Designing a minibinder against Thermosipho Cmr5

How can a small protein cover a surface that is oily and charged at once? Our target, the CRISPR type III-B/RAMP module-associated protein Cmr5 from Thermosipho, posed that problem with a mostly helical site where aromatic and aliphatic side chains lay among lysines and glutamates. Hiding the former from water is favorable, whereas burying the latter is costly unless they find partners.

The target sequence was: MKNLEASINKTSFEIAEYLENENNINKMLGVLSNYGVYALWIFSKKILKDEKNKEFWNKIFNGLEELIISFGILDKNDKGLSEKSFEKLSEDLEKVLFFKDVLEKVLVYSRYHVKAMDKGKNGGE

Our starting point was this 90-residue minibinder: SKYKGMTPTEAIEAMAEEIFDEAESEEEAVDELAKQIKENGLEGILNSPNGPEAFFGALYFAYQKVKDSDEAEEIFVEVVAEKIEELAAQ

Predicted structure:
């Protein structure tokens, strides 16, 4: 059983552990905050590339699955976020903006977690 | 212009569809689209409250209708990501 805040917190840890790159998270957060979800979808393909980008969005899907399904972003048989997911999301601006807000929280917390991890790594000096 | 009476989203979709049909490469197509947006006075869409969501949504969905391959999409992504970075530097 999950609630949204718990899902955001769990997802942010998983993203931080996977990416371990504060600079990339900062860039993605800036794009998301200024230009929205679609700009982030496009931009992340460049900055993460290939399997890393696919896994990033898989972690978003898995962590936020209840929200994503309730918004009709996925077909029943899909196993992740795709171009069709975002096409369906675009039909409802209110859902787009809410999803943007949730993603912002995930990335902000992820950035914080990466910073804490880096301090832990360097703390043995 | 030939886009009179259209919403910005409709205009960008129509532009993209026409341009991607005629262009010899994805880079050429994206460059021409950026030029057409500017020439038709549509860059102002980014200054409206929800403009960026509408703009990048329209752009991406227009491209998805015409994309030929994963390689072409990679080029499209590189060009658009550069435009995003340019906009962020304003």
């Amino acid at each position: 059983m999950k609630n949204l805040e718990a899902s955001i917190n769990k997802t942010s840890f998983e993203i931080a552990e996977y990416l371990e790159n504060e600079n990339n998270i900062n860039k993605m957060l800036g794009v998301l905050s200024n230009y929205g979800v679609y700009a982030l979808w496009i931009f992340s393909k460049k900055i993460l590339k290939d399997e890393k980008n696919k896994e990033f969005w898989n972690k978003i899907f898995n962590g936020l699955e209840e929200l994503i399904i309730s918004f009709g972003i996925l077909d029943k048989n899909d196993k992740g976020l795709s171009e069709k997911s975002f096409e369906k999301l675009s039909e409802d601006l209110e859902k787009v903006l809410f999803f943007k807000d949730v993603l912002e929280k995930v990335l902000v917390y992820s950035r914080y977690h990466v910073k804490a991890m880096d301090k832990g790594k360097n703390g043995g000096e | 212009s030939k886009y009179k009476g259209m919403t910005p989203t409709e205009a960008i979709e129509a532009m993209a569809e026409e341009i991607f049909d005629e262009a010899e490469s994805e880079e050429e197509a994206v460059d021409e689209l950026a030029k057409q947006i500017k020439e038709n006075g549509l860059e102002g869409i980014l200054n409206s409250p929800n403009g960026p969501e509408a703009f990048f949504g329209a752009l991406y969905f227009a491209y998805q209708k015409v994309k030929d391959s994963d390689e072409a999409e990679e080029i499209f992504v590189e060009v658009v990501a550069e435009k995003i970075e340019e906009l962020a530097a304003q």

It faced the site mainly with helices 4 and 5. A script chose mutations in the binder, and each design was built on, and compared with, the best so far, which we will call the current lead. All structures and outcomes came from computation, not experiment.

Design 1. We began with E73R/E85N. In helix 5, E73 formed a salt bridge with target K45, though it also lay near the like-charged target E83. E85 paired with target K46 and rested against target F43. The change was likely a setback. No reliable bound structure emerged, plausibly because both target lysines had lost their acidic partners.

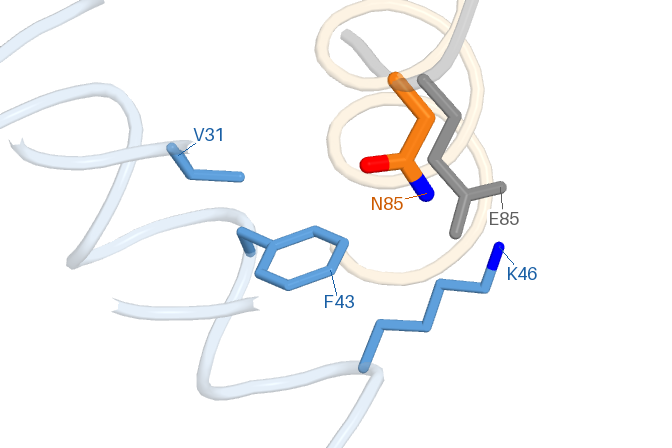
E85N overlaid on the lead's pose near target V31, F43 and K46, with the old side chain gray, the new one orange and target residues blue. The close-ups each come from a single predicted structure, whose polar contacts are dashed; some don't hold up in repeat predictions, and the text doesn't count them.

Design 2. E78W/A81E altered two helix 5 residues beside target K46, which E78 grazed and A81 lay against. With these mutations, the predicted association seemed to deteriorate, and the binder's placement became uncertain. A glutamate near a lysine sounds attractive, but position 81 may have lacked room for it, and the bulky tryptophan could also have interfered.

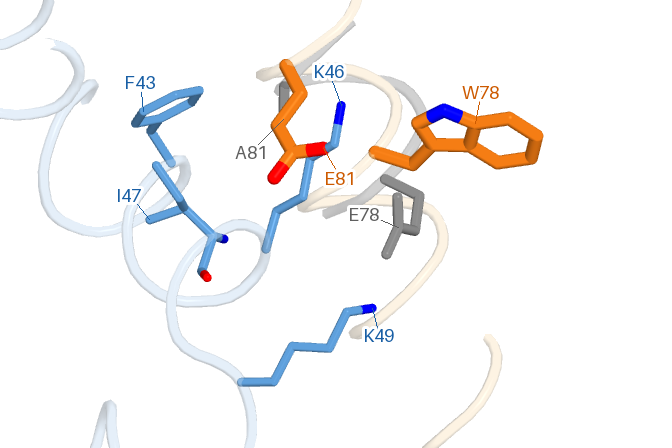
E78W and A81E overlaid on the lead's pose, with target F43, K46, I47 and K49.

Design 3. P52E/F61M/K67R lay entirely in helix 4. P52 touched target Y35, F61 nestled against target Y38, F86 and E87, and K67 had no lasting contact. Set against the current lead, the variant was inferior in predicted binding, with no dependable docking arrangement. Two rigid rings had given way to flexible chains, which perhaps fitted the target's aromatics less snugly.

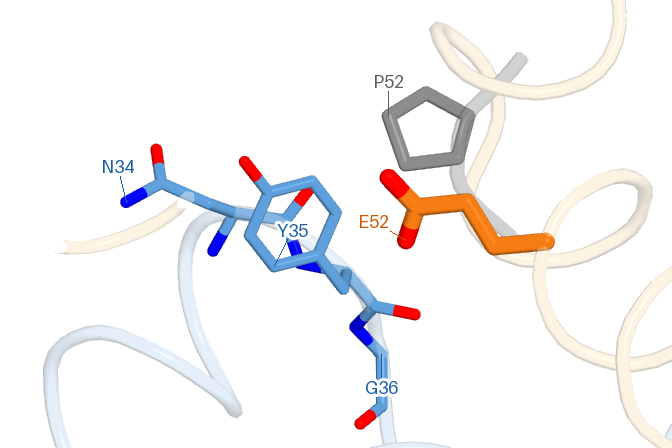
P52E beside target N34, Y35 and G36.

Design 4. Next came A58L/V77N/L87R. A58 made no steady contact, V77 leaned on target K45, and L87 lay against target Y35, to which its backbone also hydrogen-bonded. These mutations yielded a looser binder in the model, with no trustworthy pose. A lysine's hydrocarbon stem and a tyrosine's ring both offer nonpolar surface, so polar replacements at 77 and 87 may have covered them poorly.

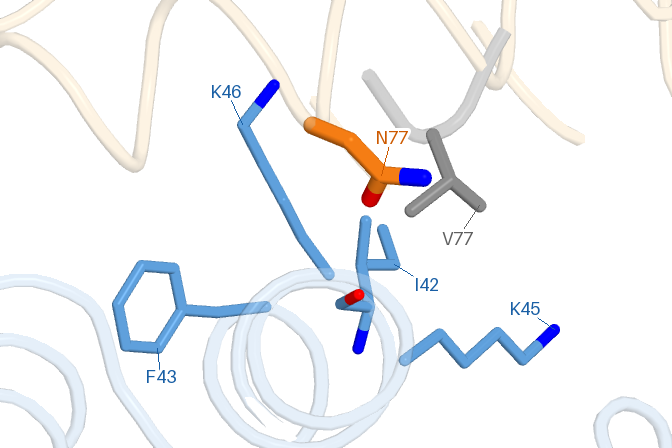
V77N among target I42, F43, K45 and K46.

Design 5. E53K/F56Y changed two residues in helix 4. E53 lay against target G36 and V96 and hydrogen-bonded to the backbone of target V37, while F56 sat among target Y35, Y38 and A39. The pair reduced predicted affinity and left the binding mode unresolved. A lysine side chain cannot accept a hydrogen bond from a backbone amide, and tyrosine's hydroxyl may have been hard to bury.

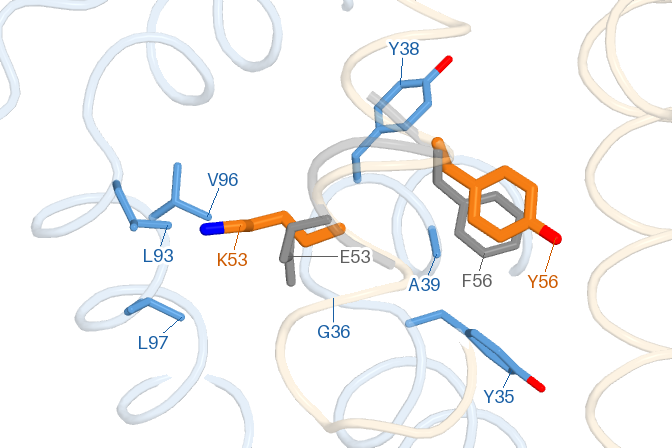
E53K and F56Y with target residues including Y35, G36, Y38, A39 and V96.

Design 6. F61L/E73K/E85Q replaced the ring that met target Y38 and F86, along with the glutamates paired with target K45 and K46. This was likely a step backward, and the model offered no convincing complex. As in design 1, both salt bridges were forfeited, although the loss of the aromatic ring could have mattered just as much.

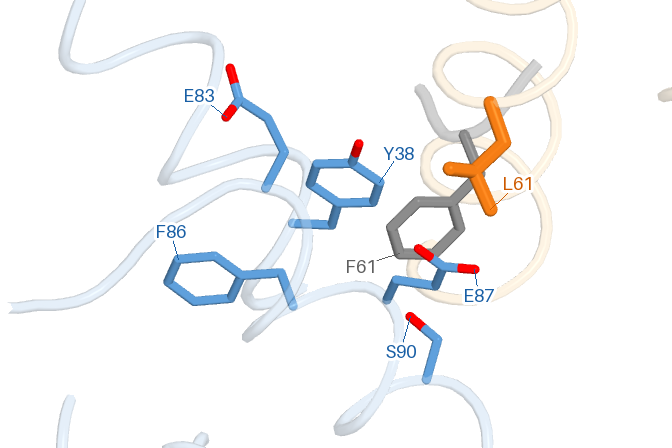
F61L facing target Y38, E83, F86, E87 and S90.

Design 7. E53Y/A81L/L87Q involved the glutamate bonded to the backbone of target V37, the alanine against target K46 and the leucine on target Y35. Modelled association seemed to weaken, and no new contacts could be trusted. Tyrosine and leucine may have crowded places suited to smaller residues, while glutamine offered the target's ring a less oily partner.

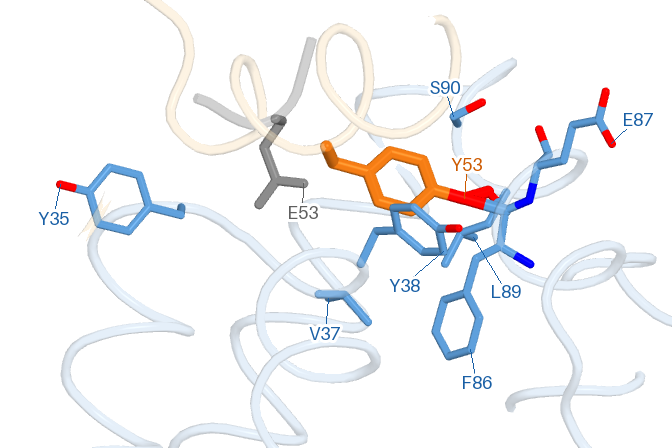
E53Y with target residues including Y35, V37, Y38 and F86.

Design 8. In G57M/Y60Q/A81F, the original G57 just brushed target Y38, and A81 met target K46. Y60 hydrogen-bonded to target W41 and K45 and pressed against target W41, I42 and E83. The variant's computed binding fell below the current lead's, without a settled pose. It had removed a well-connected ring and enlarged two very small residues, any of which could have spoiled the fit.

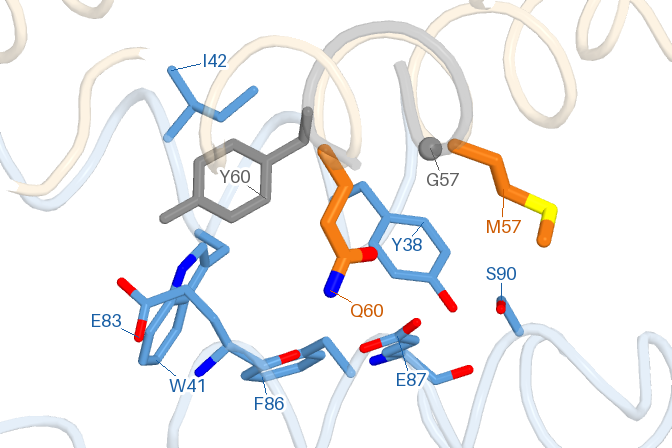
G57M and Y60Q overlaid on the lead's pose, with target residues including Y38, W41, I42 and E83.

Design 9. Q64K/E74R/A81K introduced three positive charges. Q64 had touched target E83, E74 had no regular partner, and A81 had abutted target K46. The result was predicted to bind more loosely, and its position was unclear. Repulsion from target K46 was conceivable, but acidic, aliphatic, aromatic and basic replacements for A81 had now all appeared in weaker designs. That suggested limited space, though none was tested alone.

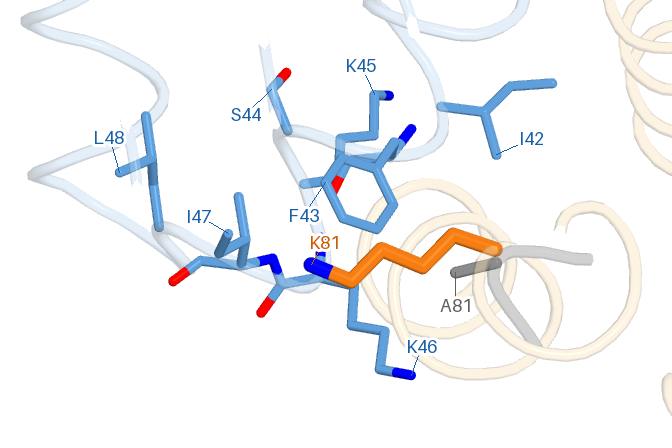
A81K overlaid on the lead's pose, with target residues including F43, K45 and K46.

Design 10. E53Q/V77Q placed amides where E53 had bonded to the backbone of target V37 and V77 had rested on target K45. The mutations lowered expected affinity, and no firm pose was found. Glutamine nearly matches glutamate in shape but accepts hydrogen bonds less strongly, so charge may have mattered at 53. Alternatively, as in design 4, position 77 may have needed its nonpolar valine.

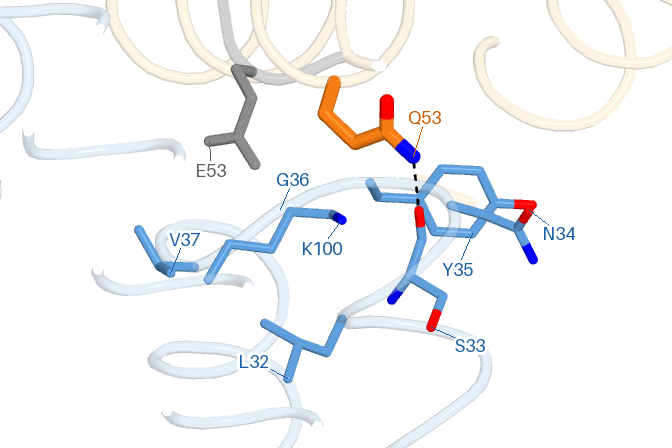
E53Q near target residues including Y35, G36, V37 and K100.

Design 11. E13K/A88L changed a helix 1 glutamate with no consistent target contact and a helix 5 alanine that only skimmed target Y35. This was likely a large improvement, and it became the current lead. L88 now packed against target G30, V31, N34 and Y35, binder A81 gained contact with target F43, and K13 just reached target E87. The leucine probably filled vacant hydrophobic space, although the charge reversal near an acidic target residue may also have helped.

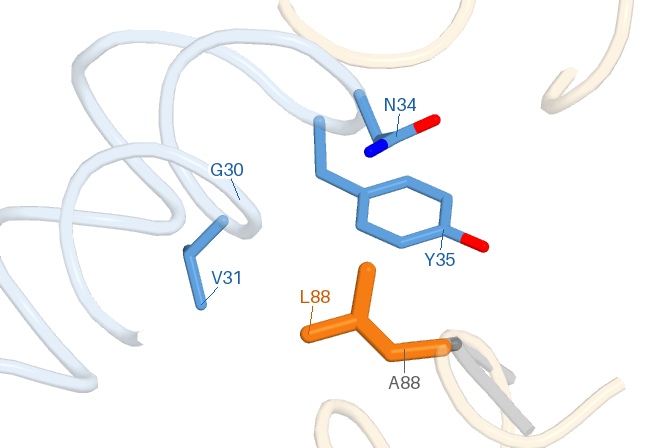
A88L beside target G30, V31, N34 and Y35.

Design 12. On this new background came Q64E/I84M. Q64 made only slight contact with target E83, whereas I84 sat among target V31, A39 and F43. Predicted association seemed to deteriorate sharply, leaving no credible pose. Glutamate would have brought like charges together, and methionine, though hydrophobic, may have failed to reproduce isoleucine's branched shape.

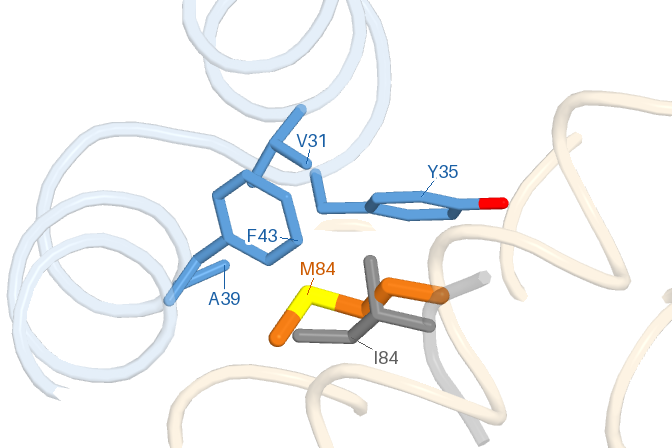
I84M with target V31, Y35, A39 and F43.

Design 13. I45V/N50S/Q64R combined a helix 3 position lacking steady target contact with two in helix 4, where N50 touched target L93 and Q64 grazed target E83. Its predicted binding was superior, and it took over as the current lead. R64 formed a salt bridge with target E83, S50 met target L93 and L97, and V45 stayed out of contact. Binder Y60 lost its hydrogen bond to target W41, and binder I84 its contact with target F43. The new charge pair plausibly helped offset those losses. Lysine at 64 had brought no evident benefit in design 9, but its companion mutations could have masked one.

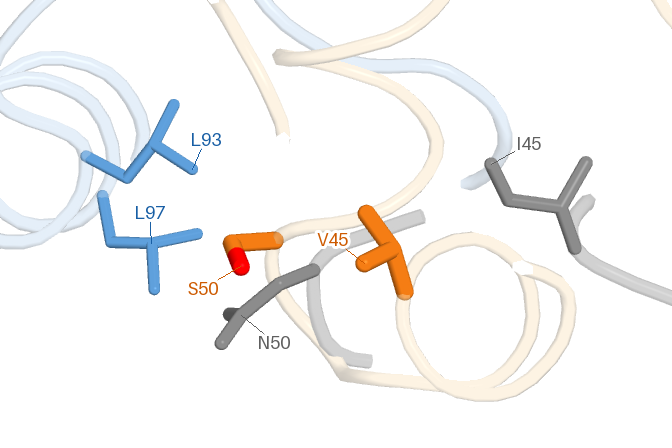
N50S and I45V, shown with target L93 and L97.

Design 14. G57L/F61H changed the glycine at the edge of target Y38 and the phenylalanine now contacting target Y38, E83, F86 and E87. It yielded a much looser binder by prediction, with no assured placement. Leucine, like methionine earlier, may have been too large at 57, and histidine offered a smaller, more polar ring at 61.

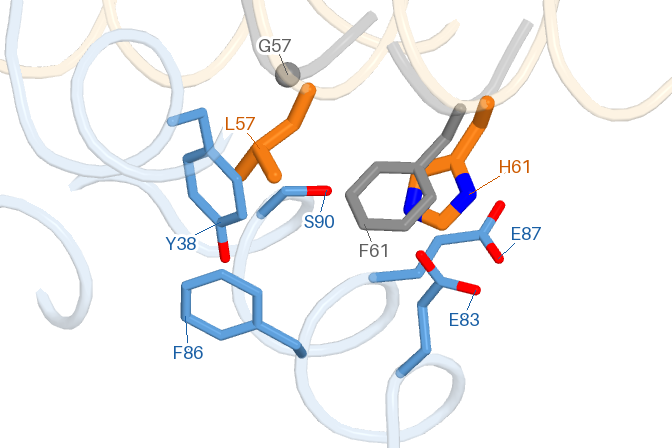
G57L and F61H overlaid on the lead's pose, with target Y38, E83, F86, E87 and S90.

Design 15. F56Y/F61Q altered both binder phenylalanines touching target Y38, with F56 also meeting target Y35 and A39, and F61 target F86. The pair greatly reduced computed affinity, and the complex was poorly defined. Every replacement of F61, and both appearances of F56Y, had accompanied a loss. This suggested a preference for phenylalanine around target Y38, without separating the two positions' contributions.

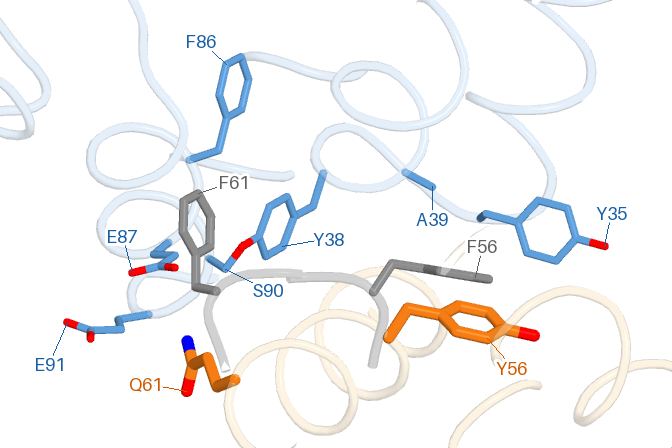
F56Y and F61Q with target residues including Y35, Y38, A39 and F86.

Design 16. In T9L/A54L/I84S, the original T9 of helix 1 and A54 of helix 4 both lightly touched target L93, while I84 covered target V31 and A39. This was likely a major setback, and no reliable pose resulted. Serine would have left a hydrophobic patch poorly covered, and the two leucines may have crowded the approach to target L93.

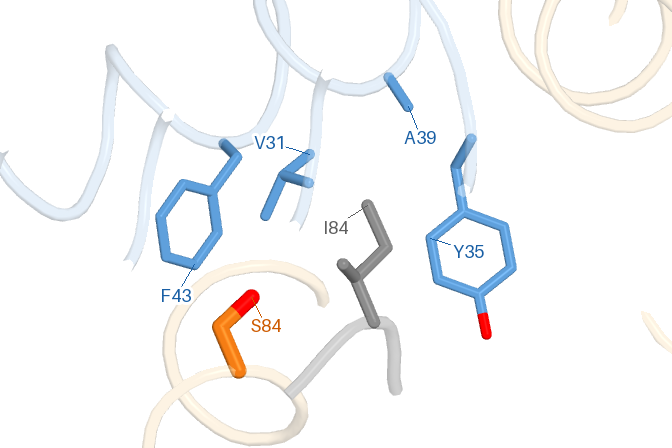
I84S overlaid on the lead's pose, with target V31, Y35, A39 and F43.

Design 17. V30I/F55Y/I75K changed residues in helices 2, 4 and 5, none in sustained contact with the target. Modelled association seemed to improve, and this became the current lead. The new side chains made no steady target contact either, but binder I84 regained target F43 while binder E78 slipped off target K46. A subtle adjustment of the binder's helices was possible, though the contacts did not explain the gain.

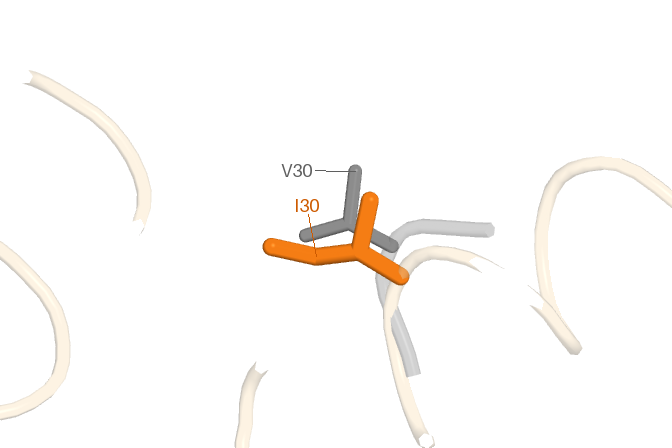
V30I, with no target residue close enough to be drawn.

Design 18. E78V/V80A/I84E lay along helix 5, where E78 skimmed target K46, V80 rested on target I42, and I84 met target V31, A39 and F43. Against the current lead, its predicted binding was far inferior, with no dependable structure for the complex. Burying a carboxylate at 84 was probably costly, and alanine would have covered less of target I42.

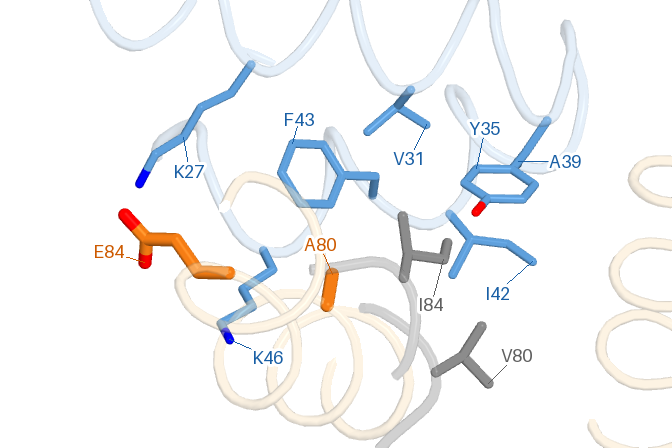
V80A and I84E overlaid on the lead's pose, with target residues including V31, A39, I42 and F43.

Design 17 was therefore the best overall, carrying E13K/V30I/I45V/N50S/F55Y/Q64R/I75K/A88L. It was predicted to bind far better than the start, through a confidently modelled interface in which binder K13 now formed a salt bridge with target E87.

Its sequence was: SKYKGMTPTEAIKAMAEEIFDEAESEEEAIDELAKQIKENGLEGVLNSPSGPEAYFGALYFAYRKVKDSDEAEEKFVEVVAEKIEELLAQ

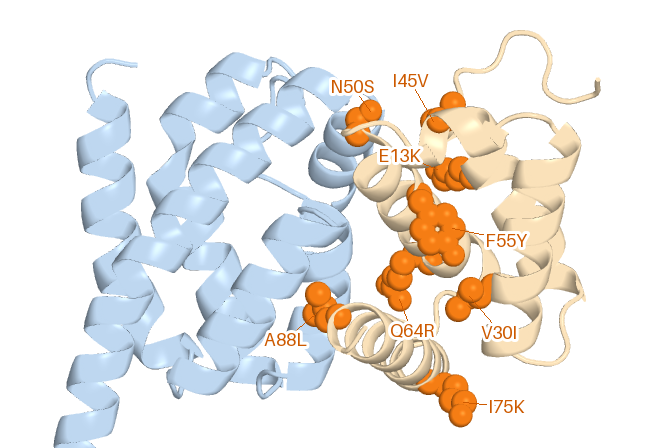
The whole final complex, with the target pale blue, the binder pale orange and side chains that differ from the start as orange spheres.

So what did this target want from a binder? Since mutations always came in groups, each preference remained an inference. The predictions favored a closely fitted hydrophobic center, with binder F56 and F61 around target Y38, and binder Y60 against target W41 and I42. Along helix 5, they favored valines at 77 and 80, isoleucine at 84 over target V31, A39 and F43, and leucines at 87 and 88 against target Y35.

Around that center, they favored matched charges, with binder E73 and E85 opposite target K45 and K46, and binder R64 and K13 opposite target E83 and E87. Binder E53 supplied hydrogen bonds to the backbone of target V37 and Y38, and binder S50 lay against target L93 and L97.

The changes to avoid, by these predictions, were enlarging binder G57 or A81, replacing E53, stripping the target's lysines of their acidic partners, and making the central side chains more polar or different in shape. Added bulk appeared most useful at binder position 88, where a small residue had left nearby hydrophobic surface uncovered.